# Redesigning a nanobody against a Bacillota transglycosylase

The target was a transglycosylase from Bacillota, possibly a single domain of it: MKNTYCDKCKKGFIVEVKSEQLEGNIERVYFTCPHCGEDYTSYYTNVLVQIKQRKVRELAEKFEKERNPLKAEKIFKQYQKAKKTVGEEMEKLRKRIQASTN

The starting binder was a nanobody: QVQLQESGGGLVQAGGSLRLSCTTSGLTFIDYELSWFRQAPGEEREFVGAISWIEGSTDYADSVKGRFTISRDNAKNTFYLQMNSLKTEDTAVYYCAALDLLLNPNRVFYDYWGQGTQVTVSS

The two are predicted to dock like this:
Amino acid sequence: MKNTYCDKCKKGFIVEVKSEQLEGNIERVYFTCPHCGEDYTSYYTNVLVQIKQRKVRELAEKFEKERNPLKAEKIFKQYQKAKKTVGEEMEKLRKRIQASTN
Amino acid sequence: QVQLQESGGGLVQAGGSLRLSCTTSGLTFIDYELSWFRQAPGEEREFVGAISWIEGSTDYADSVKGRFTISRDNAKNTFYLQMNSLKTEDTAVYYCAALDLLLNPNRVFYDYWGQGTQVTVSS
Repeated sequence: MKNTYCDKCKKGFIVEVKSEQLEGNIERVYFTCPHCGEDYTSYYTNVLVQIKQRKVRELAEKFEKERNPLKAEKIFKQYQKAKKTVGEEMEKLRKRIQASTN
Repeated sequence: QVQLQESGGGLVQAGGSLRLSCTTSGLTFIDYELSWFRQAPGEEREFVGAISWIEGSTDYADSVKGRFTISRDNAKNTFYLQMNSLKTEDTAVYYCAALDLLLNPNRVFYDYWGQGTQVTVSS
């Protein structure tokens, strides 16, 4: 993760992120190694995930602006819960796509 | 929109010090991993170091450990690369980058990059 090289051919490159629409209004965000063509999926997303991500960013902004430590702790807990929900939704998408490929 | 801008590059003598700054906009540090990369002429872009908000921890490439330090100032939306004991092999264009931890849980690539600042270390 700390580098921009292909796991297969071990050559470095600049990542160019691409996206494609899949069935069910799911978007696959991916890139390819320009040297060997190996395909790498970064993540899957959809409108529901994106709506939940906007909530997480709103909570992050509230947390950074809050000067009262007790209120900030409450906001941070809300942020952590919202972030966990996003992770769960993204994992559901990944599992659904991977199950359909076999 | 997330934007990153490096500053503080220049010419410095070997053994000297230089501090680079990366000013950020459109991001909250809690959601991002922030890093420095460099690229010498004819070389591949290489990792220099990163800082994580949650742990406050830093990670460095072996070639710069003990000489370079990453820090941040959340109030100024800025993070820094302090470079000490500079060597001629540190000559490169230095880039700051941000990885969106919410979009990219696999941490495969950095989503946003600065334009770069030149650092030249002369003997």

The site combined the target's helices, including Arg57, Ala60, Phe63 and Tyr79, with strands carrying Phe31, Ser42 and Tyr43. The nanobody's CDR1 loop lay against the helices, while CDR3 spanned both regions. Numbering is sequential along each chain, not an antibody scheme.

Every structure and binding effect here was computed rather than measured. Each round started from the working design, the best so far, and only improvements were kept.

## Round 1: Leu99 to Phe, Tyr110 to His

With both changes in place, the binder was predicted to underperform the starting design. Neither original CDR3 residue touched the target consistently, and the variant could not be placed reliably, so contacts did not explain the loss.

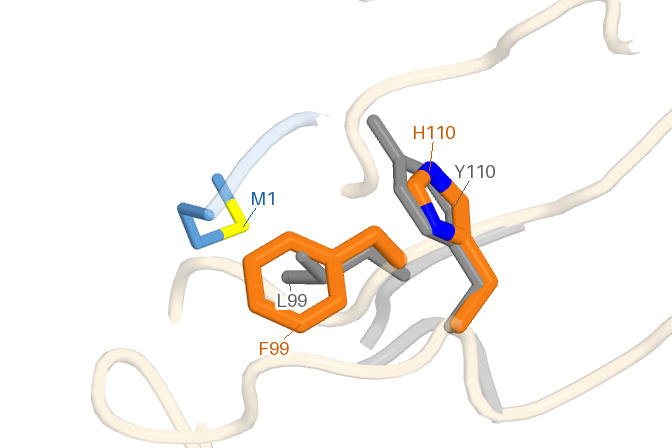
Leu99 to Phe and Tyr110 to His, overlaid on the earlier pose near target Met1, with old side chains gray, new ones orange and target residues blue. In every panel, a dashed line is a polar contact in that particular model; some don't hold up in repeat predictions, and the text doesn't count them.

## Round 2: Pro105 to Tyr, Arg107 to Met

Benchmarked against the working design, this variant ranked lower for predicted binding. In CDR3, Pro105 had rested on target Met90, while Arg107 had no regular partner. The new pose was uncertain, leaving the cause open.

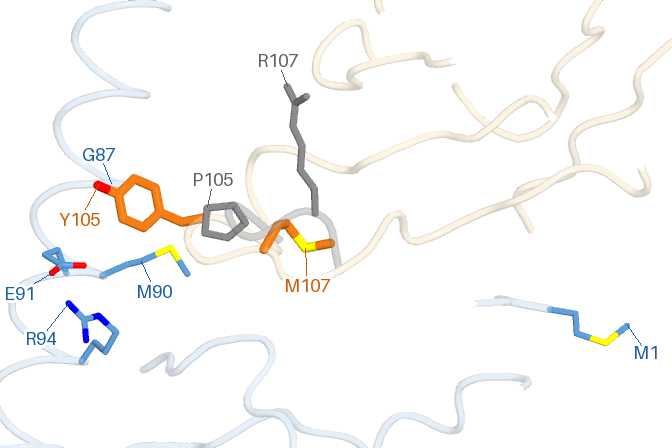
Pro105 to Tyr and Arg107 to Met, with target Met90, Glu91 and Arg94.

## Round 3: Asp31 to Leu, Ile54 to Asp

The prediction for this pair: probable improvement, so both stayed. In CDR1, Asp31 had formed a salt bridge with target Arg57 and a hydrogen bond to Tyr79. Leucine instead packed against target Arg57 and Ala60, perhaps suiting arginine's hydrocarbon stem and alanine's methyl group. CDR2 position 54 made no lasting contact either way, though it may have contributed.

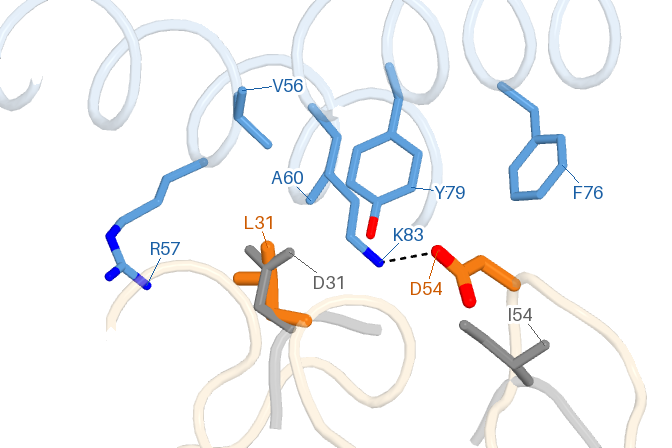
Asp31 to Leu and Ile54 to Asp, with target Arg57, Ala60 and Tyr79.

## Round 4: Leu31 to Tyr, Leu103 to Ile

Modelled with the target, this variant seemed a far weaker binder, with no dependable pose. Leu31 had touched target Arg57 and Ala60, and Leu103 target Tyr43. Tyrosine's bulk or isoleucine's branching may have spoiled the fit.

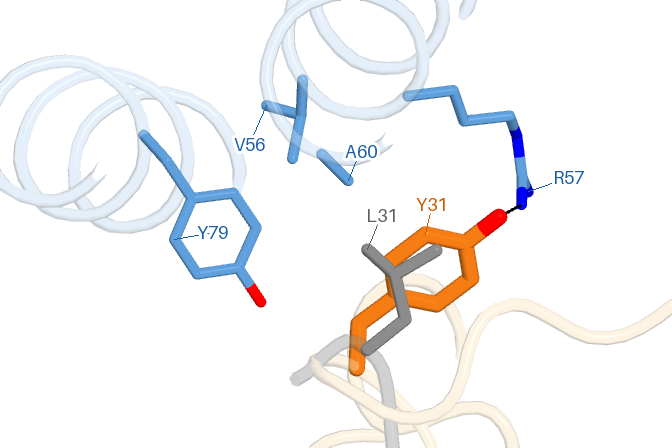
Leu31 to Tyr, with target Arg57, Ala60 and Tyr79.

## Round 5: Thr28 to Asn, Phe109 to Ser

With these changes, predicted binding fell far below the working design's, and the pose became unclear. Thr28 in CDR1 had leaned on target Ala60 and Glu64, packing that asparagine might not reproduce. Phe109 in CDR3 had no stable target contact at this stage.

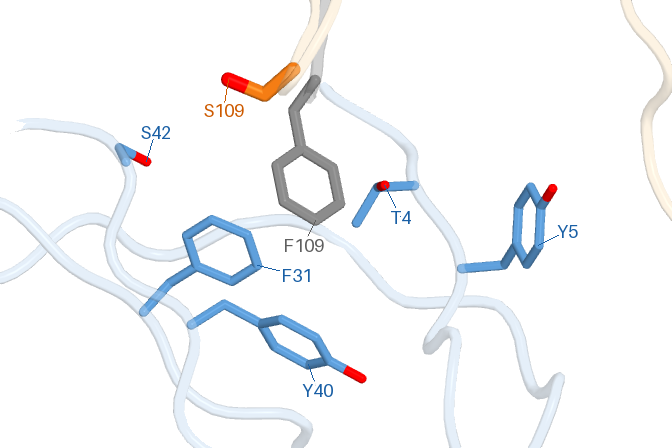
Phe109 to Ser, overlaid on the earlier pose near target Phe31 and Ser42.

## Round 6: Asp100 to Leu, Asn106 to Leu

Against the working design, this CDR3 variant ranked far lower for predicted binding and lacked a reliable pose. Leucine could not replace Asp100's salt bridge to target Arg57. Asn106 had no steady partner, making the bridge the likelier cause.

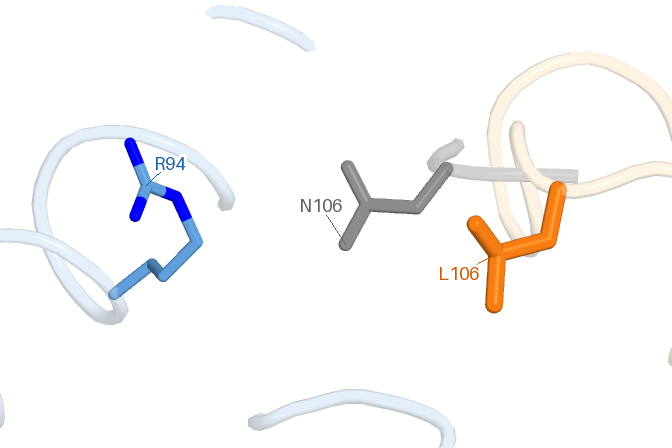
Asn106 to Leu, overlaid on the earlier pose near target Arg94.

## Round 7: Asp100 to Arg

The forecast for this lone change: probable impairment, and a large one. No convincing pose emerged, but a positive side chain had replaced the negative partner of target Arg57. Together with round 6, this suggested that the salt bridge mattered.

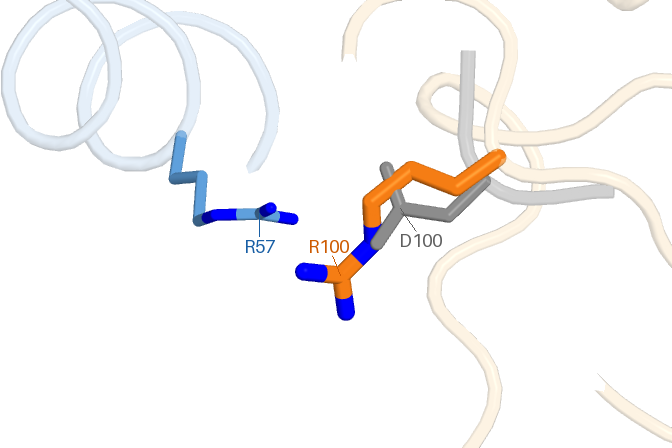
Asp100 to Arg, overlaid on the earlier pose near target Arg57.

## Round 8: Leu102 to Gly, Leu103 to Trp

The modelled variant appeared to bind more weakly, and its placement was doubtful. Leu102 had nestled among target Gln53, Val56, Arg57 and Val86, and Leu103 against target Tyr43. Glycine may have left a gap, or tryptophan may have fitted poorly.

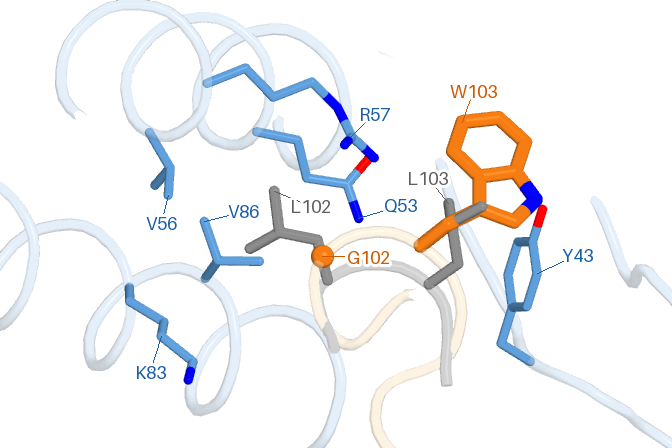
Leu102 to Gly and Leu103 to Trp, overlaid on the earlier pose near target Tyr43, Gln53 and Val56.

## Round 9: Ile30 to Phe, Leu31 to Phe

With two phenylalanines in CDR1, the binder was predicted to trail the working design badly. Ile30 had packed against target Ala60, Phe63 and Tyr79, and Leu31 against target Arg57 and Ala60. The rings may have been too bulky, though no trustworthy pose showed this.

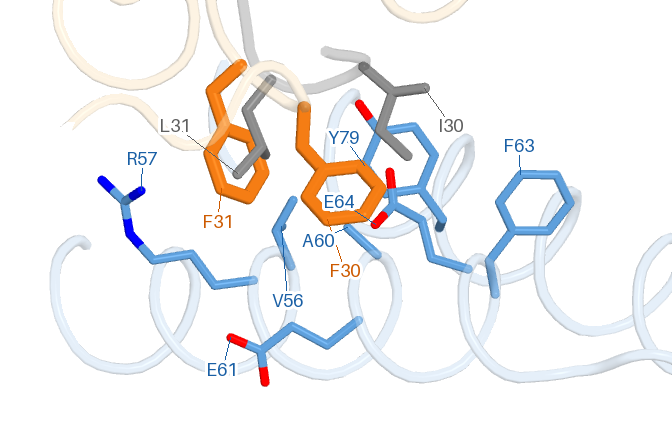
Ile30 to Phe and Leu31 to Phe, with target Arg57, Ala60, Phe63 and Tyr79.

## Round 10: Pro105 to Arg

Compared with the working design, this variant ranked higher for predicted binding and replaced it. Pro105 by now had no persistent contact, whereas arginine lay against target Ser42 in a shifted pose. Removing proline's backbone constraint may have let CDR3 settle differently.

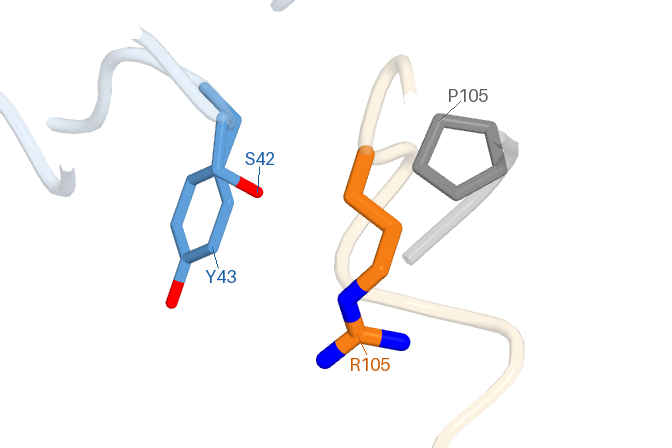
Pro105 to Arg near target Ser42 and Tyr43, with the old binder overlaid on the new pose.

## Round 11: Phe29 to Leu, Phe109 to Tyr

The computed verdict: probable improvement, and both were kept. Tyr109 preserved the ring's packing against target Val15, Val17 and Phe31 and added a hydrogen bond to Ser42, a plausible source of the gain. Binder position 29 lost a glancing contact with target Glu64, and binder Trp53 left target Phe63 and Phe76.

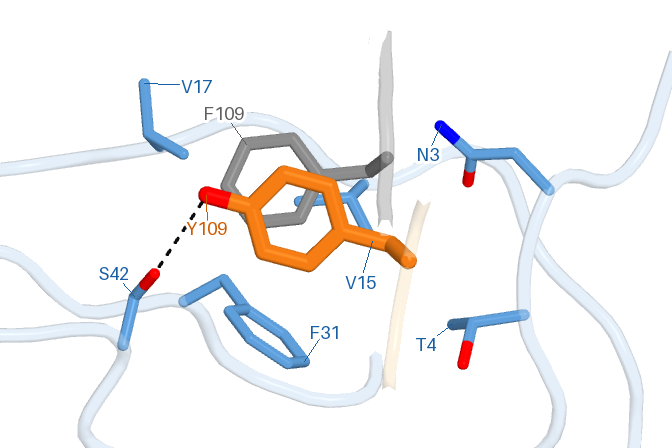
Phe109 to Tyr, with target Val15, Val17, Phe31 and Ser42.

## Round 12: Ile30 to Val, Leu101 to Thr

Modelled in complex, this variant seemed a stronger binder and became the working design. Val30 retained isoleucine's contacts, added packing against target Glu64 and Phe76, and gained a backbone hydrogen bond to Glu64. Thr101 hydrogen-bonded to target Lys83, which leucine had only grazed. Either change could have helped.

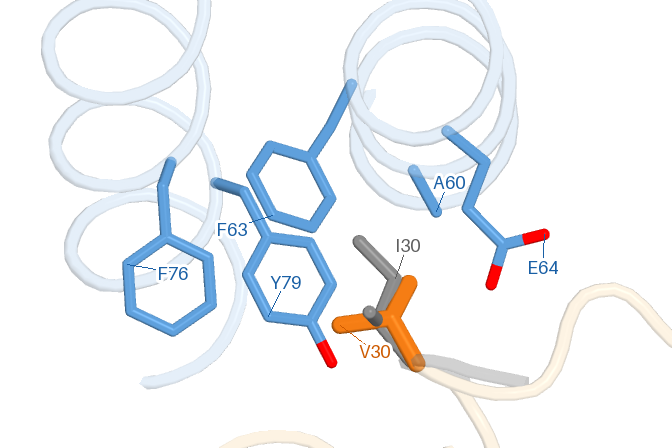
Ile30 to Val, with target Ala60, Phe63, Glu64, Phe76 and Tyr79.

## Round 13: Val30 to Leu, Leu103 to Tyr, Asn104 to Phe

With all three in place, the binder was predicted to outperform the working design and was carried forward. Leu30 kept most of valine's contacts. Tyr103 still touched target Tyr43, but also reached Gln53 and hydrogen-bonded to Arg57. Where Asn104 had brushed target Ser42 and Tyr43, phenylalanine lay across the helix at Lys83, Val86 and Gly87. Glycine's lack of a side chain may have made room for the ring, though no change was tested alone.

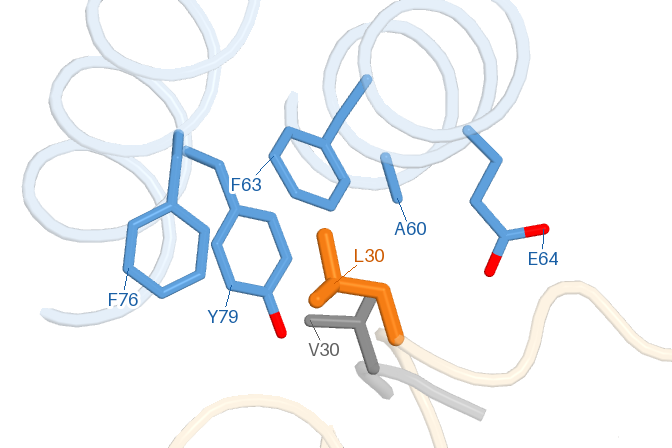
Val30 to Leu, with target Ala60, Phe63, Phe76 and Tyr79.

## Round 14: Phe104 to Gln, Val108 to Phe

Set against the working design, this variant ranked lower for predicted binding. Gln104 gave up the ring's helix packing, possibly the main cost, and only skimmed target Met90 and Arg94. Phe108 kept valine's backbone hydrogen bond to target Thr4 and contact with Phe31, but traded packing on Thr4 for Ser42.

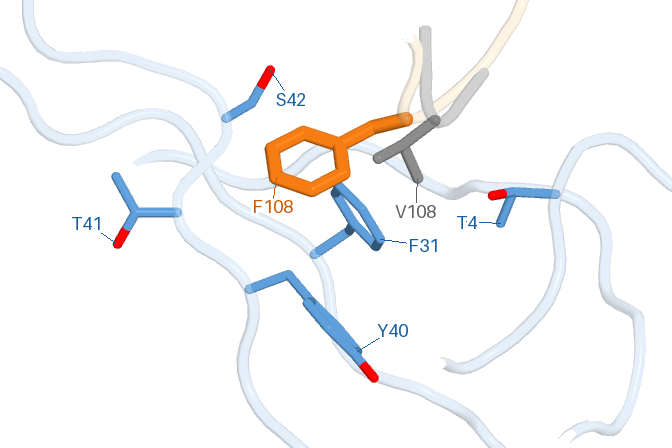
Val108 to Phe, with target Thr4, Phe31 and Ser42.

## Round 15: Leu30 to Ala, Asp54 to Gly

The prediction for these smaller residues: probable severe impairment. The pose shifted, and Ala30 retained only target Phe76 among leucine's partners. Asp54 had by now acquired a hydrogen bond to target Tyr79 and a salt bridge with Lys83, and glycine lost both. Either loss could have loosened the hold on the helices.

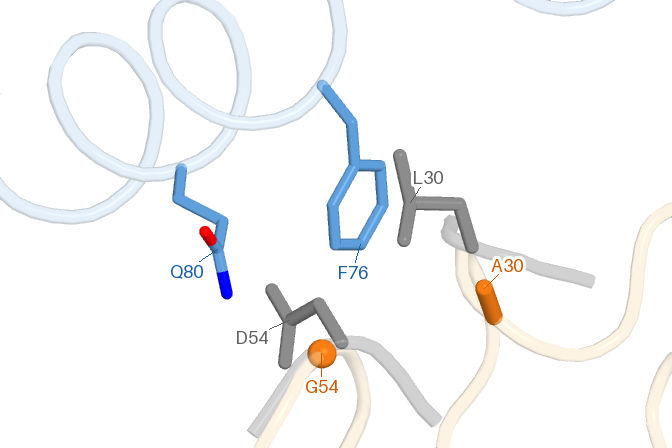
Leu30 to Ala and Asp54 to Gly near target Phe76 and Gln80, with the old binder overlaid on the new pose.

## Round 16: Leu102 to Glu

In the modelled complex, this variant seemed a much weaker binder. Glutamate formed a salt bridge with target Arg57 but lost leucine's packing against Gln53, Val56 and Lys83. Binder Asp100 and Tyr103 also lost their bonds to that arginine, so the new charge apparently displaced existing partners.

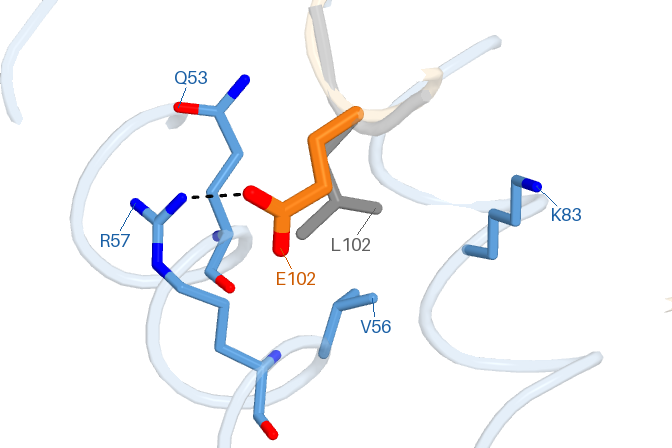
Leu102 to Glu, with target Gln53, Val56, Arg57 and Lys83.

## Round 17: Asp54 to Tyr, Phe104 to Pro

With this pair in place, the binder was predicted to underperform the working design. Tyr54 touched target Phe63 and Phe76 but surrendered aspartate's bonds to Tyr79 and Lys83. Pro104 met target Met90 instead of Lys83, Val86 and Gly87. The new contacts apparently did not repay the losses.

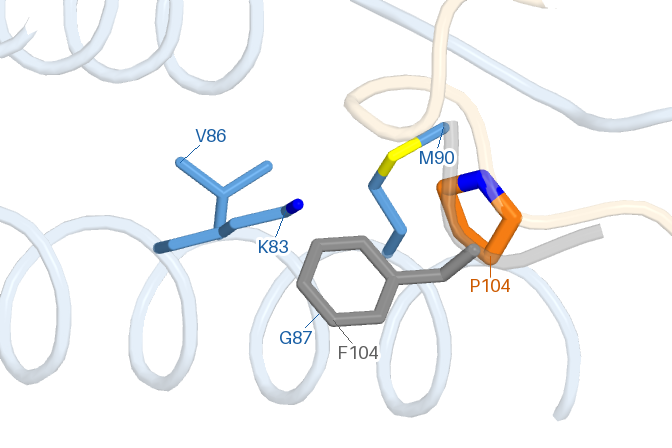
Phe104 to Pro, with target Lys83, Val86, Gly87 and Met90.

## The final design

The best design came from round 13 and ranked far above the start for predicted binding, with a confidently modelled interface: QVQLQESGGGLVQAGGSLRLSCTTSGLTLLLYELSWFRQAPGEEREFVGAISWDEGSTDYADSVKGRFTISRDNAKNTFYLQMNSLKTEDTAVYYCAALDTLYFRNRVYYDYWGQGTQVTVSS

It carried Phe29 to Leu, Ile30 to Leu, Asp31 to Leu, Ile54 to Asp, Leu101 to Thr, Leu103 to Tyr, Asn104 to Phe, Pro105 to Arg and Phe109 to Tyr.

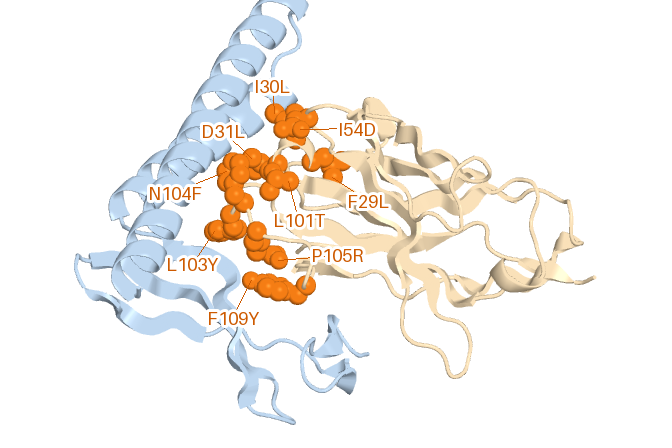
The final complex, with the target pale blue, the binder pale orange and side chains that differ from the start as orange spheres.

## What this target wants

Along the target's helices, the predictions favored medium-sized aliphatic side chains at binder positions 30, 31 and 102, and a phenyl ring at 104. They also favored acidic or hydrogen-bonding partners for the positive charges there: Asp100 and Tyr103 for target Arg57, and Asp54 and Thr101 for target Lys83. Toward the strands, they preferred arginine over proline at binder position 105, and a tyrosine at 109 that could both pack and hydrogen-bond.

The clearest things to avoid were reversing the charge at 100 and putting an acid at 102, each tested alone. Combined changes also argued, less certainly, against aromatic rings at 30 and 31, tiny residues at 30 and 54, and giving up the ring at 104.